Reshaping a minibinder against NADH-quinone oxidoreductase subunit E

The surface this binder covers on NADH-quinone oxidoreductase subunit E is a patchwork of helices and loops, with nonpolar and aromatic side chains set among threonines, cysteines and charged residues. The binder has 86 residues and meets this surface mainly through its third and fourth helices. All structures and outcomes described here are model predictions, and none has been measured.

Target sequence: MDTKITSFIFDKKNLNLAEDIVKKYPPHGKRSAILPLLDLAQRQNGGWLSIPAIEYVANMLGMPYIRAYEVATFYTMFNLKPVGKYHIQVCTTTPCWLRGSSDIIKTCEKKLGIKEKEVTKDQKFSLIEIECLGACINAPVVQINDDYYEDLTQEKMENIIDKLQND

Starting binder sequence: GRRERRERMFAEIEEAILTVKLPPEFERKVLRIARKYGMGKETQQNLLRKSLIAWNKLRRGMSLEEVMEEFRRFKRRFMEIEERVF

Co-folded model of the target and the binder:
């Protein structure tokens, strides 16, 4: 039965952070805190938003679940399916493609033994292609969680993966 | 009001999708437009991502009508969410 694992609550650290976030907004505007709160929930939940996590944030802000769900699906920063501990996002927008992002994707697939939209068996890595995240000037660009890696070559990408595999 | 300013913001972004030829120039212009209209950091990035998708599809040969229809669906969602949530 899945019912025992369908709940979500912020841990003590994140509850304190969530309270600080909400305090930054006036009472009539506290719904605007939904973006940072969903981000915090995503971080606590292994890098993705489950339905219970979205419900929890909606309840904190006094909004219907469907409104919070609309935000979670609308903003590209949110992952609605499980990801690896290191979620590798390779930019394939035209500037990155012209500078070799396809070679970067192939390097990741070969090194990790997975294809795009897959997660490694040890759940340590996931890989996805994305359009640029505002860093096209320094293509090829990859984002791994909060970190941006720019001006990539095949060798640089392999070194990054090796470092994270040994972590 | 607020809705009218959002409509003007999207009109400027749509013009940029149609007229700007170089990727770094396009990126800078969309961010400048979003900041001009007071968008927060997360919204700036979302607007940039979605407009880059449209811009890139045009460069890959997808029809103007299809690309702009898709982008305007995003705009309608944006306006609905601004009204219903924020």
């Amino acid at each position: 039965m899945d019912t025992k694992i369908t709940s979500f609550i912020f841990d003590k650290k994140n509850l304190n952070l969530a309270e600080d976030i909400v305090k930054k907004y006036p009472p009539h505007g506290k719904r605007s805190a939904i973006l940072p709160l969903l981000d915090l929930a995503q971080r606590q939940n292994g890098g993705w938003l489950s339905i219970p996590a979205i419900e929890y944030v909606a309840n904190m802000l006094g909004m219907p679940y469907i409104r919070a769900y609309e935000v979670a699906t609308f903003y590209t920063m949110f992952n609605l399916k499980p990801v690896g501990k290191y979620h590798i996002q390779v930019c394939t927008t035209t500037p990155c493609w012209l500078r070799g992002s396809s070679d970067i994707i192939k390097t990741c697939e070969k090194k990790l033994g997975i294809k795009e939209k897959e997660v490694t068996k040890d759940q340590k890595f996931s890989l996805i292609e994305i359009e640029c995240l505002g860093a096209c000037i320094n293509a090829p660009v990859v984002q791994i969680n909060d970190d941006y890696y720019e001006d990539l070559t095949q060798e640089k990408m392999e070194n990054i993966i090796d470092k994270l595999q040994n972590d | 009001g607020r809705r009218e300013r959002r409509e003007r913001m999207f009109a400027e972004i749509e013009e940029a999708i149609l007229t700007v030829k170089l990727p770094p120039e396009f990126e800078r212009k969309v961010l400048r437009i979003a900041r001009k209209y007071g968008m927060g950091k997360e919204t700036q990035q979302n607007l940039l991502r979605k407009s880059l998708i449209a811009w890139n599809k045009l460069r890959r040969g997808m029809s103007l009508e299809e690309v702009m229809e898709e982008f305007r669906r995003f705009k309608r969602r944006f306006m609905e969410i601004e009204e219903r949530v924020f």

Each round is compared with the baseline, the best design so far, which at first is the starting binder.

Round 1 makes the substitution V85D at the end of the binder's fourth helix, where Val85 rests against the target's Arg67 and Val71. The modeled complex suggests that this loosens binding. No reliable pose emerges, so the new contacts are unknown. A carboxylate beside Val71 probably costs more in lost water than the nearby arginine repays. Val85 stays.

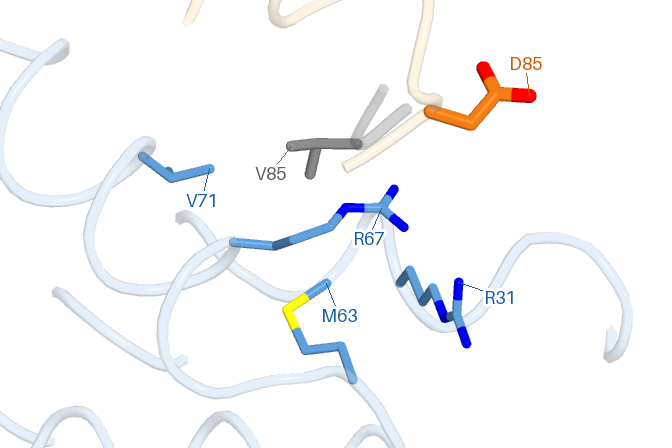
V85D beside target Arg31, Met63, Arg67 and Val71, with the old side chain gray, the new one orange and target residues blue. These views use one predicted model apiece and draw its polar contacts as dashes; the text counts only contacts that most of the models share.

Round 2 combines F74L, F78L and R84L in the fourth helix. The binder's Phe74 and Phe78 both lean on the target's own Phe74, while Arg84 forms a salt bridge with target Glu70, lies against the like-charged Arg67 and hydrogen-bonds through its backbone to Arg31. The predicted effect on binding is strongly detrimental, and the variant cannot be placed with confidence. Giving up two rings and a salt bridge together may be too much, though the blame cannot be divided. The baseline holds.

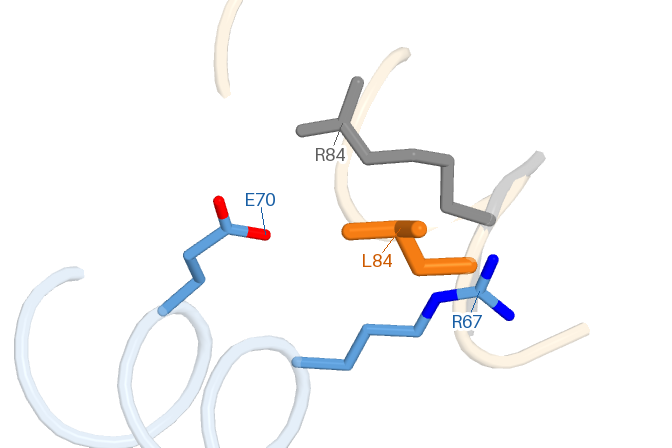
R84L with target Arg67 and Glu70.

Round 3 tries R49K in the third helix, where Arg49 lies against target Thr76. This likely leaves complex formation about as it was. Lysine only grazes Thr76, which suggests that arginine's contact there is worth little. The substitution is not adopted.

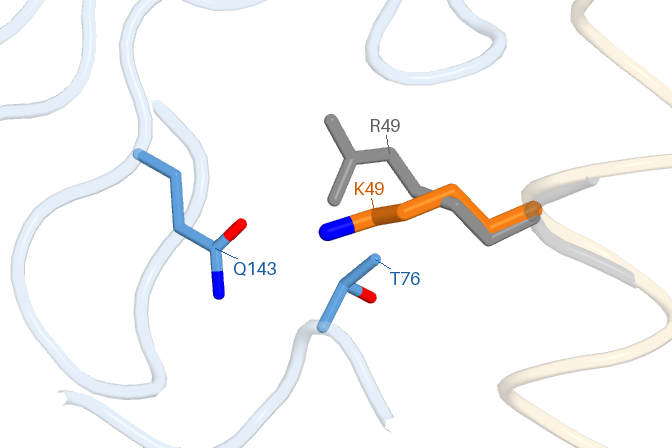
R49K near target Thr76 and Gln143, with the old binder laid onto the new pose.

Round 4 brings P24S, F74Y and F78L. Pro24, in the second helix, touches target Ile137, and the two phenylalanines flank target Phe74. In the prediction, these leave the binder about equally potent. Ser24 has no lasting contact, but Tyr74 and Leu78 both still meet the target's ring. Binder Asn56 and Arg60 lose hydrogen bonds to target Thr94 and Thr92, with Arg60 settling against Thr94. The cluster seems to tolerate some reshaping while it remains largely nonpolar. The baseline is unchanged.

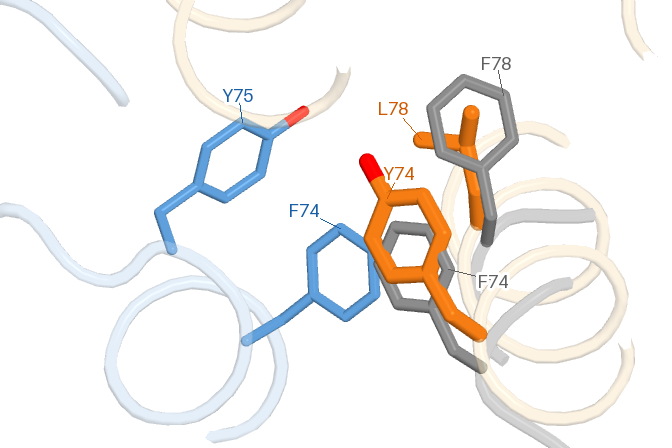
F78L and F74Y with target Phe74 and Tyr75.

Round 5 introduces L52P, F78W and V85A, replacing side chains that contact target Cys132, Phe74, and the Arg67 and Val71 pair, respectively. This variant is predicted to bind far worse, with no dependable pose. Proline may disrupt the third helix, tryptophan may crowd its neighbors, and alanine may leave a gap, but none is tested alone. All are dropped.

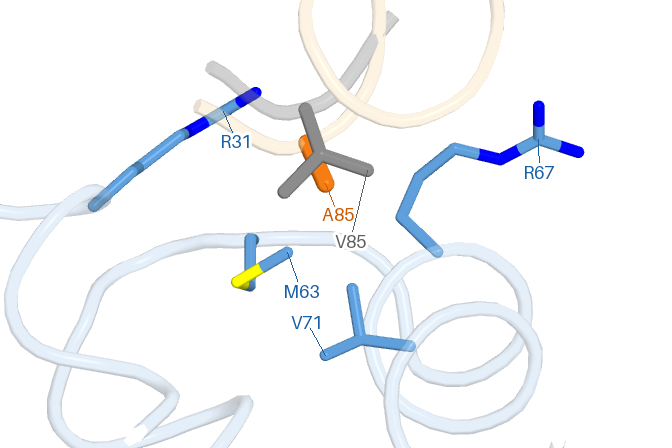
V85A with target Arg31, Met63, Arg67 and Val71.

Round 6 makes R49I, I53Y and F86E. Arg49 touches target Thr76, Ile53 touches Glu131, and the terminal Phe86 covers Ser32, Ile34 and Leu35. So modified, the binder is expected to bind much less readily, and its position is uncertain. One plausible cause is the charge placed on a mostly nonpolar patch at position 86, although the other two substitutions could contribute. The baseline stands.

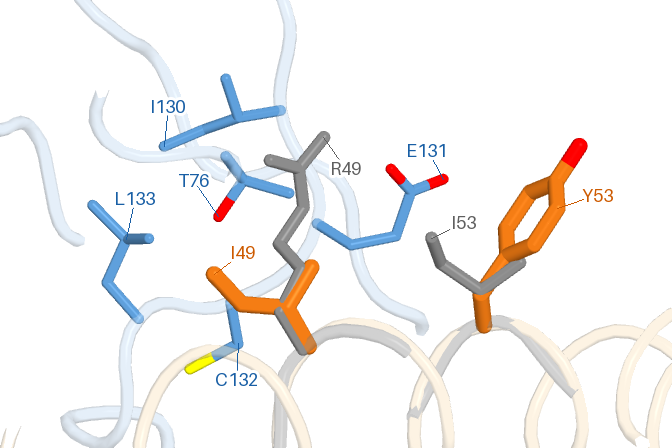
R49I and I53Y near target Thr76, Ile130, Glu131, Cys132 and Leu133, with the variant laid onto the earlier design's pose.

Round 7 tests P23S, E42N and R60K. Pro23 rests on target Pro95, Glu42 at the start of the third helix rests on Leu35 and Met77, and Arg60 hydrogen-bonds to the backbone of Thr92. The modeled complex suggests little change in binding. Asn42 keeps both of glutamate's partners, Ser23 just brushes Cys136, and Lys60 just brushes Thr94. Binder Asn46 loses its hydrogen bond to the target's Thr76 backbone. Apparently neither the charge at 42 nor the original contacts at 23 and 60 are essential. Nothing is carried forward.

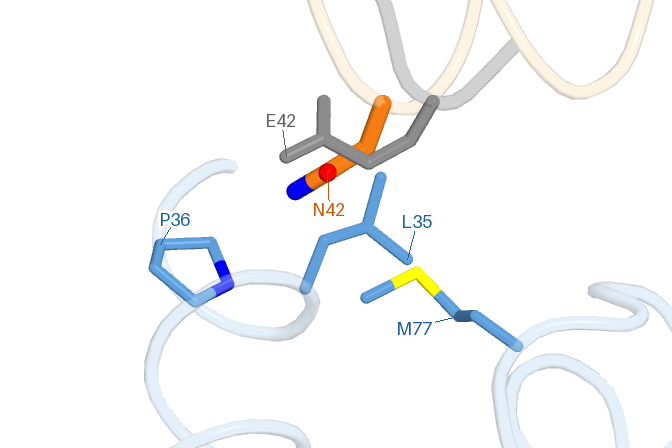
E42N with target Leu35, Pro36 and Met77.

Round 8 returns to the binder's Val85, which sits against target Arg67 and Val71, with V85Y. The computed effect on binding is unfavorable. Tyrosine keeps Arg67 and hydrogen-bonds to Glu70, but it leaves Val71, and binder Arg84 loses its packing with Arg67 and its backbone bond to Arg31. Taken with the aspartate result, this points to a site suited to a compact nonpolar side chain. Valine is retained.

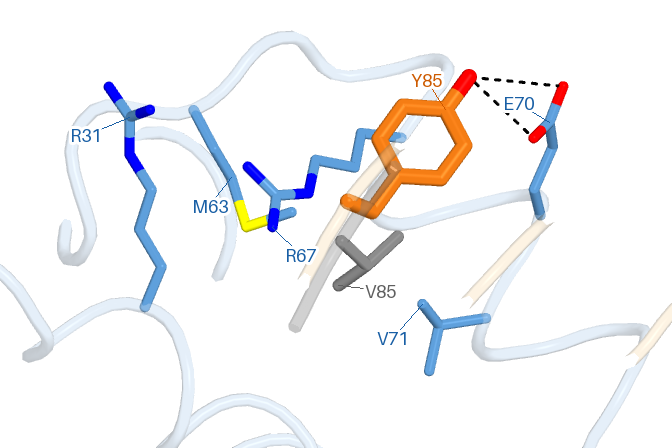
V85Y with target Arg31, Met63, Arg67, Glu70 and Val71.

Round 9 combines P24A, E42L and R49L, at positions touching target Ile137, the Leu35 and Met77 pair, and Thr76, respectively. The set likely disfavors complex formation. Leu42 adds target Pro36 and Leu49 adds Cys132, while Ala24 holds no stable contact. The binder also shifts: Val85 gains a backbone bond to target Arg31, but Pro23 leaves Pro95, and Thr43 and Asn46 lose hydrogen bonds to Tyr75 and Thr76. Those losses may outweigh the added packing. The baseline remains.

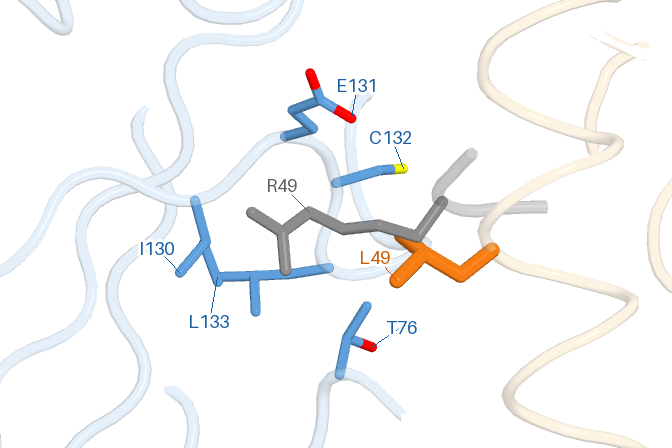
R49L with target Thr76, Ile130, Glu131, Cys132 and Leu133.

Round 10 makes R28F, E42P and R77W. Arg28 scarcely reaches target Ile137, Glu42 contacts Leu35 and Met77, and Arg77 lies along target Phe74. Together they may render the binder less potent, according to the prediction. Phe28 finds no regular partner, Pro42 keeps only Met77, and Trp77 still meets target Phe74. Hydrogen bonds from binder Asn46, Asn56 and Arg60 disappear. Reduced coverage at 42 could be part of the cost, but it is not isolated. The set is discarded.

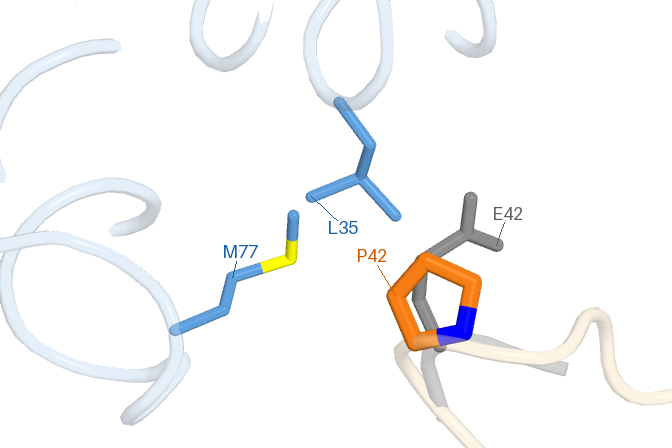
E42P with target Leu35 and Met77.

Round 11 tries N46R in the third helix, where Asn46 lies on target Tyr75 and hydrogen-bonds to the backbone of Thr76. This variant is predicted to bind far worse, and no trustworthy pose is found. A long, charged side chain probably fits poorly against this aromatic stretch of the target. Asn46 stays.

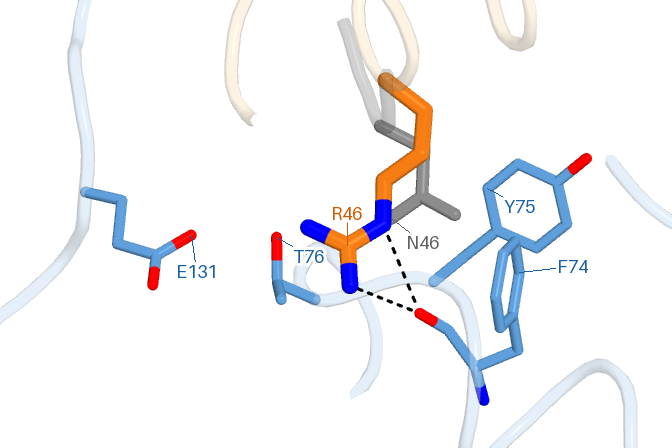
N46R with target Phe74, Tyr75, Thr76 and Glu131.

Round 12 brings E27D, F78H and F86A. Glu27 touches target Cys136, Phe78 touches target Phe74, and Phe86 spans Ser32, Ile34 and Leu35. With these in place, the binder is expected to bind much less readily, and it lacks a convincing pose. Histidine makes the cluster around target Phe74 more polar, and alanine removes the terminal ring. Both variants that replace Phe86 fare badly, which hints at its importance without isolating it. The baseline holds.

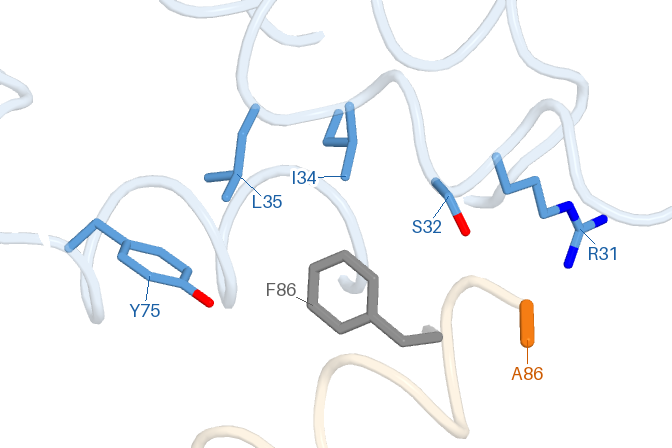
F86A with target Arg31, Ser32, Ile34, Leu35 and Tyr75.

Round 13 makes E42M, replacing the glutamate that lies on target Leu35 and Met77. The modeled complex suggests that this tightens binding. Methionine keeps both partners and extends to target Asp39 and Phe78. Its long, flexible, uncharged side chain probably fills the site while avoiding repulsion from Asp39. The shorter asparagine, leucine and proline, each tried alongside other substitutions, do not reach those two residues. The Met42 design becomes the baseline.

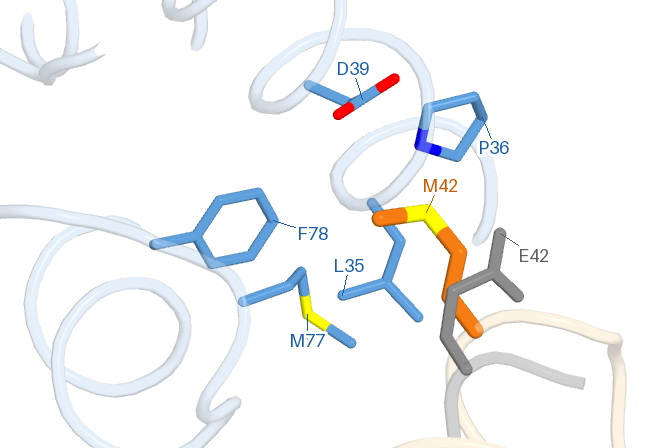
E42M with target Leu35, Pro36, Asp39, Met77 and Phe78.

Round 14 adds N46F, R49K and R60N, all in the third helix. In this baseline, Asn46 lies on target Tyr75 and hydrogen-bonds to Thr76, including its backbone; Arg49 touches Thr76 and Ile130; and Arg60 grazes Thr94. The predicted effect on binding is favorable. Phe46 spreads across target Phe74, Tyr75 and Thr76, Lys49 moves to Cys132 and Leu133, and Asn60 settles on Thr94. Binder Ile53 gains target Cys132 and Asn56 gains Pro95, while Thr43 and Arg84 lose hydrogen bonds to Tyr75 and Arg31, and Phe86 leaves Leu35. A ring plausibly suits the aromatic stretch where arginine does not, but the credit belongs to the set. All three join Met42 in the baseline.

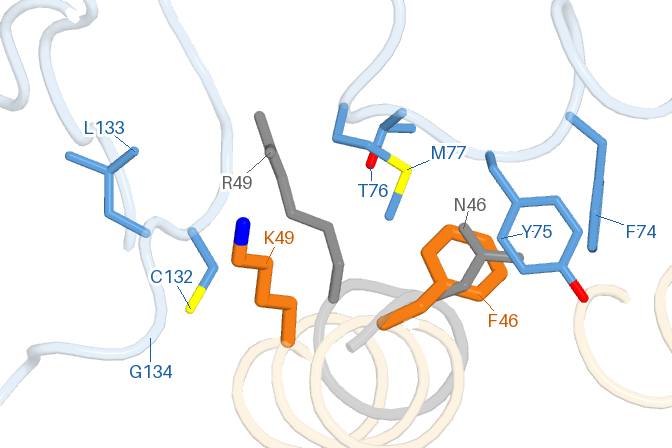
N46F and R49K with target Phe74, Tyr75, Thr76, Met77, Cys132, Leu133 and Gly134.

Round 15 tests N60H, at the binder asparagine now resting on target Thr94. This likely leaves complex formation essentially unaffected. Histidine keeps Thr94 and adds Pro95, so extra contact here seems to buy little. Asn60 is kept.

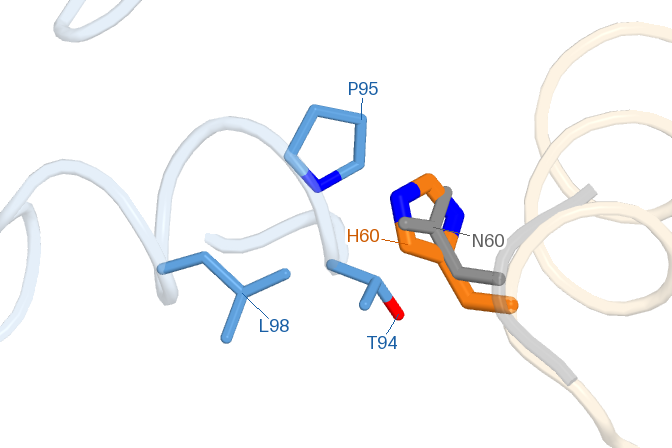
N60H with target Thr94, Pro95 and Leu98.

Round 16 tries E27F in the second helix, where Glu27 now only skims target Gly134 and Cys136. The prediction is that it may render the binder less potent. The ring lies on Gly134, but binder Lys49 loses target Leu133 and Asn56 loses Pro95. Added bulk may be nudging the third helix off its contacts. Glu27 stays.

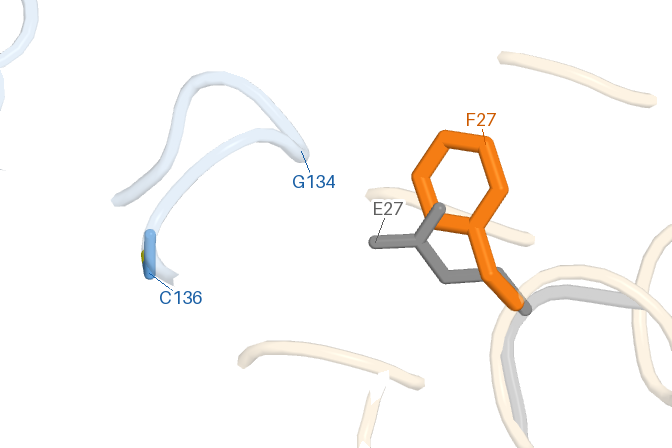
E27F with target Gly134 and Cys136.

Round 17 makes K57L in the third helix, where Lys57 lightly touches target Thr94 and Glu131. This variant is predicted to bind worse. Leucine only brushes Thr94, while binder Lys49 loses target Leu133 and Asn60 loses Thr94. Lysine may offer a useful attraction to Glu131, although no salt bridge is seen. Lys57 stays.

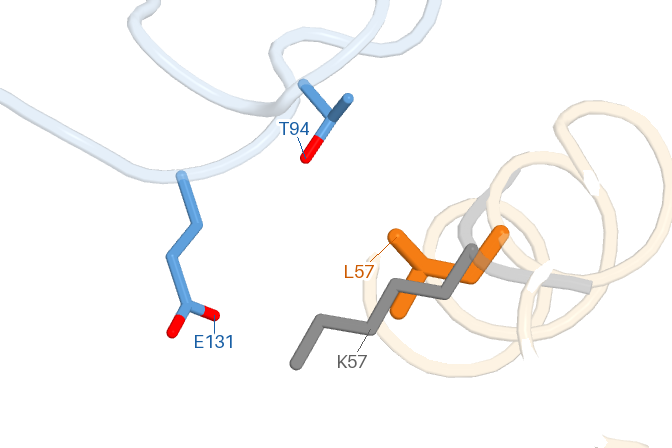
K57L with target Thr94 and Glu131.

The best design overall is the one from round 14, carrying E42M, N46F, R49K and R60N. It is predicted to bind far better than the starting binder, with a confidently modeled interface.

Final binder sequence: GRRERRERMFAEIEEAILTVKLPPEFERKVLRIARKYGMGKMTQQFLLKKSLIAWNKLRNGMSLEEVMEEFRRFKRRFMEIEERVF

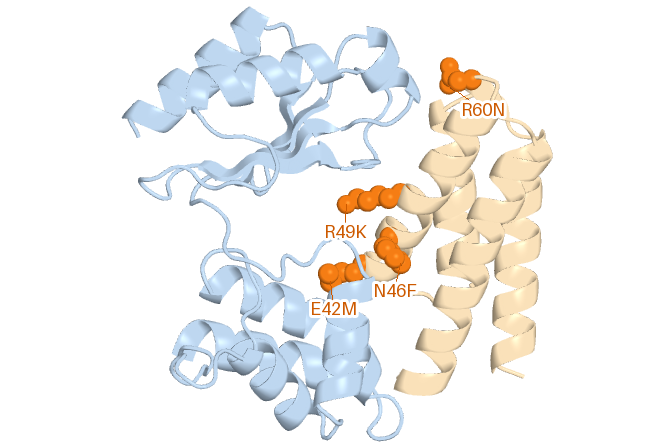
The whole final complex, with the target pale blue, the binder pale orange and side chains that differ from the start as orange spheres.

Against this target, the predictions favor broad nonpolar coverage from the third and fourth helices. Binder position 42 does best with a long, flexible, uncharged side chain spanning target Leu35, Pro36, Asp39, Met77 and Phe78. At 46 they favor a ring over target Phe74, Tyr75 and Thr76, at least alongside Lys49 and Asn60. Binder Lys49, Leu52 and Ile53 cover the target loop around Cys132, while Asn56 and Asn60 meet Pro95 and Thr94, with histidine also acceptable at 60.

On the fourth helix, binder Phe74, Arg77, Phe78 and Ile81 surround target Phe74, with room for tyrosine at 74 and leucine at 78. The favored design keeps Arg84 paired with target Glu70, a compact valine at 85 against Met63, Arg67 and Val71, and the Phe86 ring on Arg31, Ser32 and Ile34. The predictions argue against arginine at 46, aspartate or tyrosine at 85, phenylalanine at 27 and leucine at 57. More tentatively, they discourage proline within the third helix, losing the ring at 86, and stripping several of the fourth helix's large side chains at once.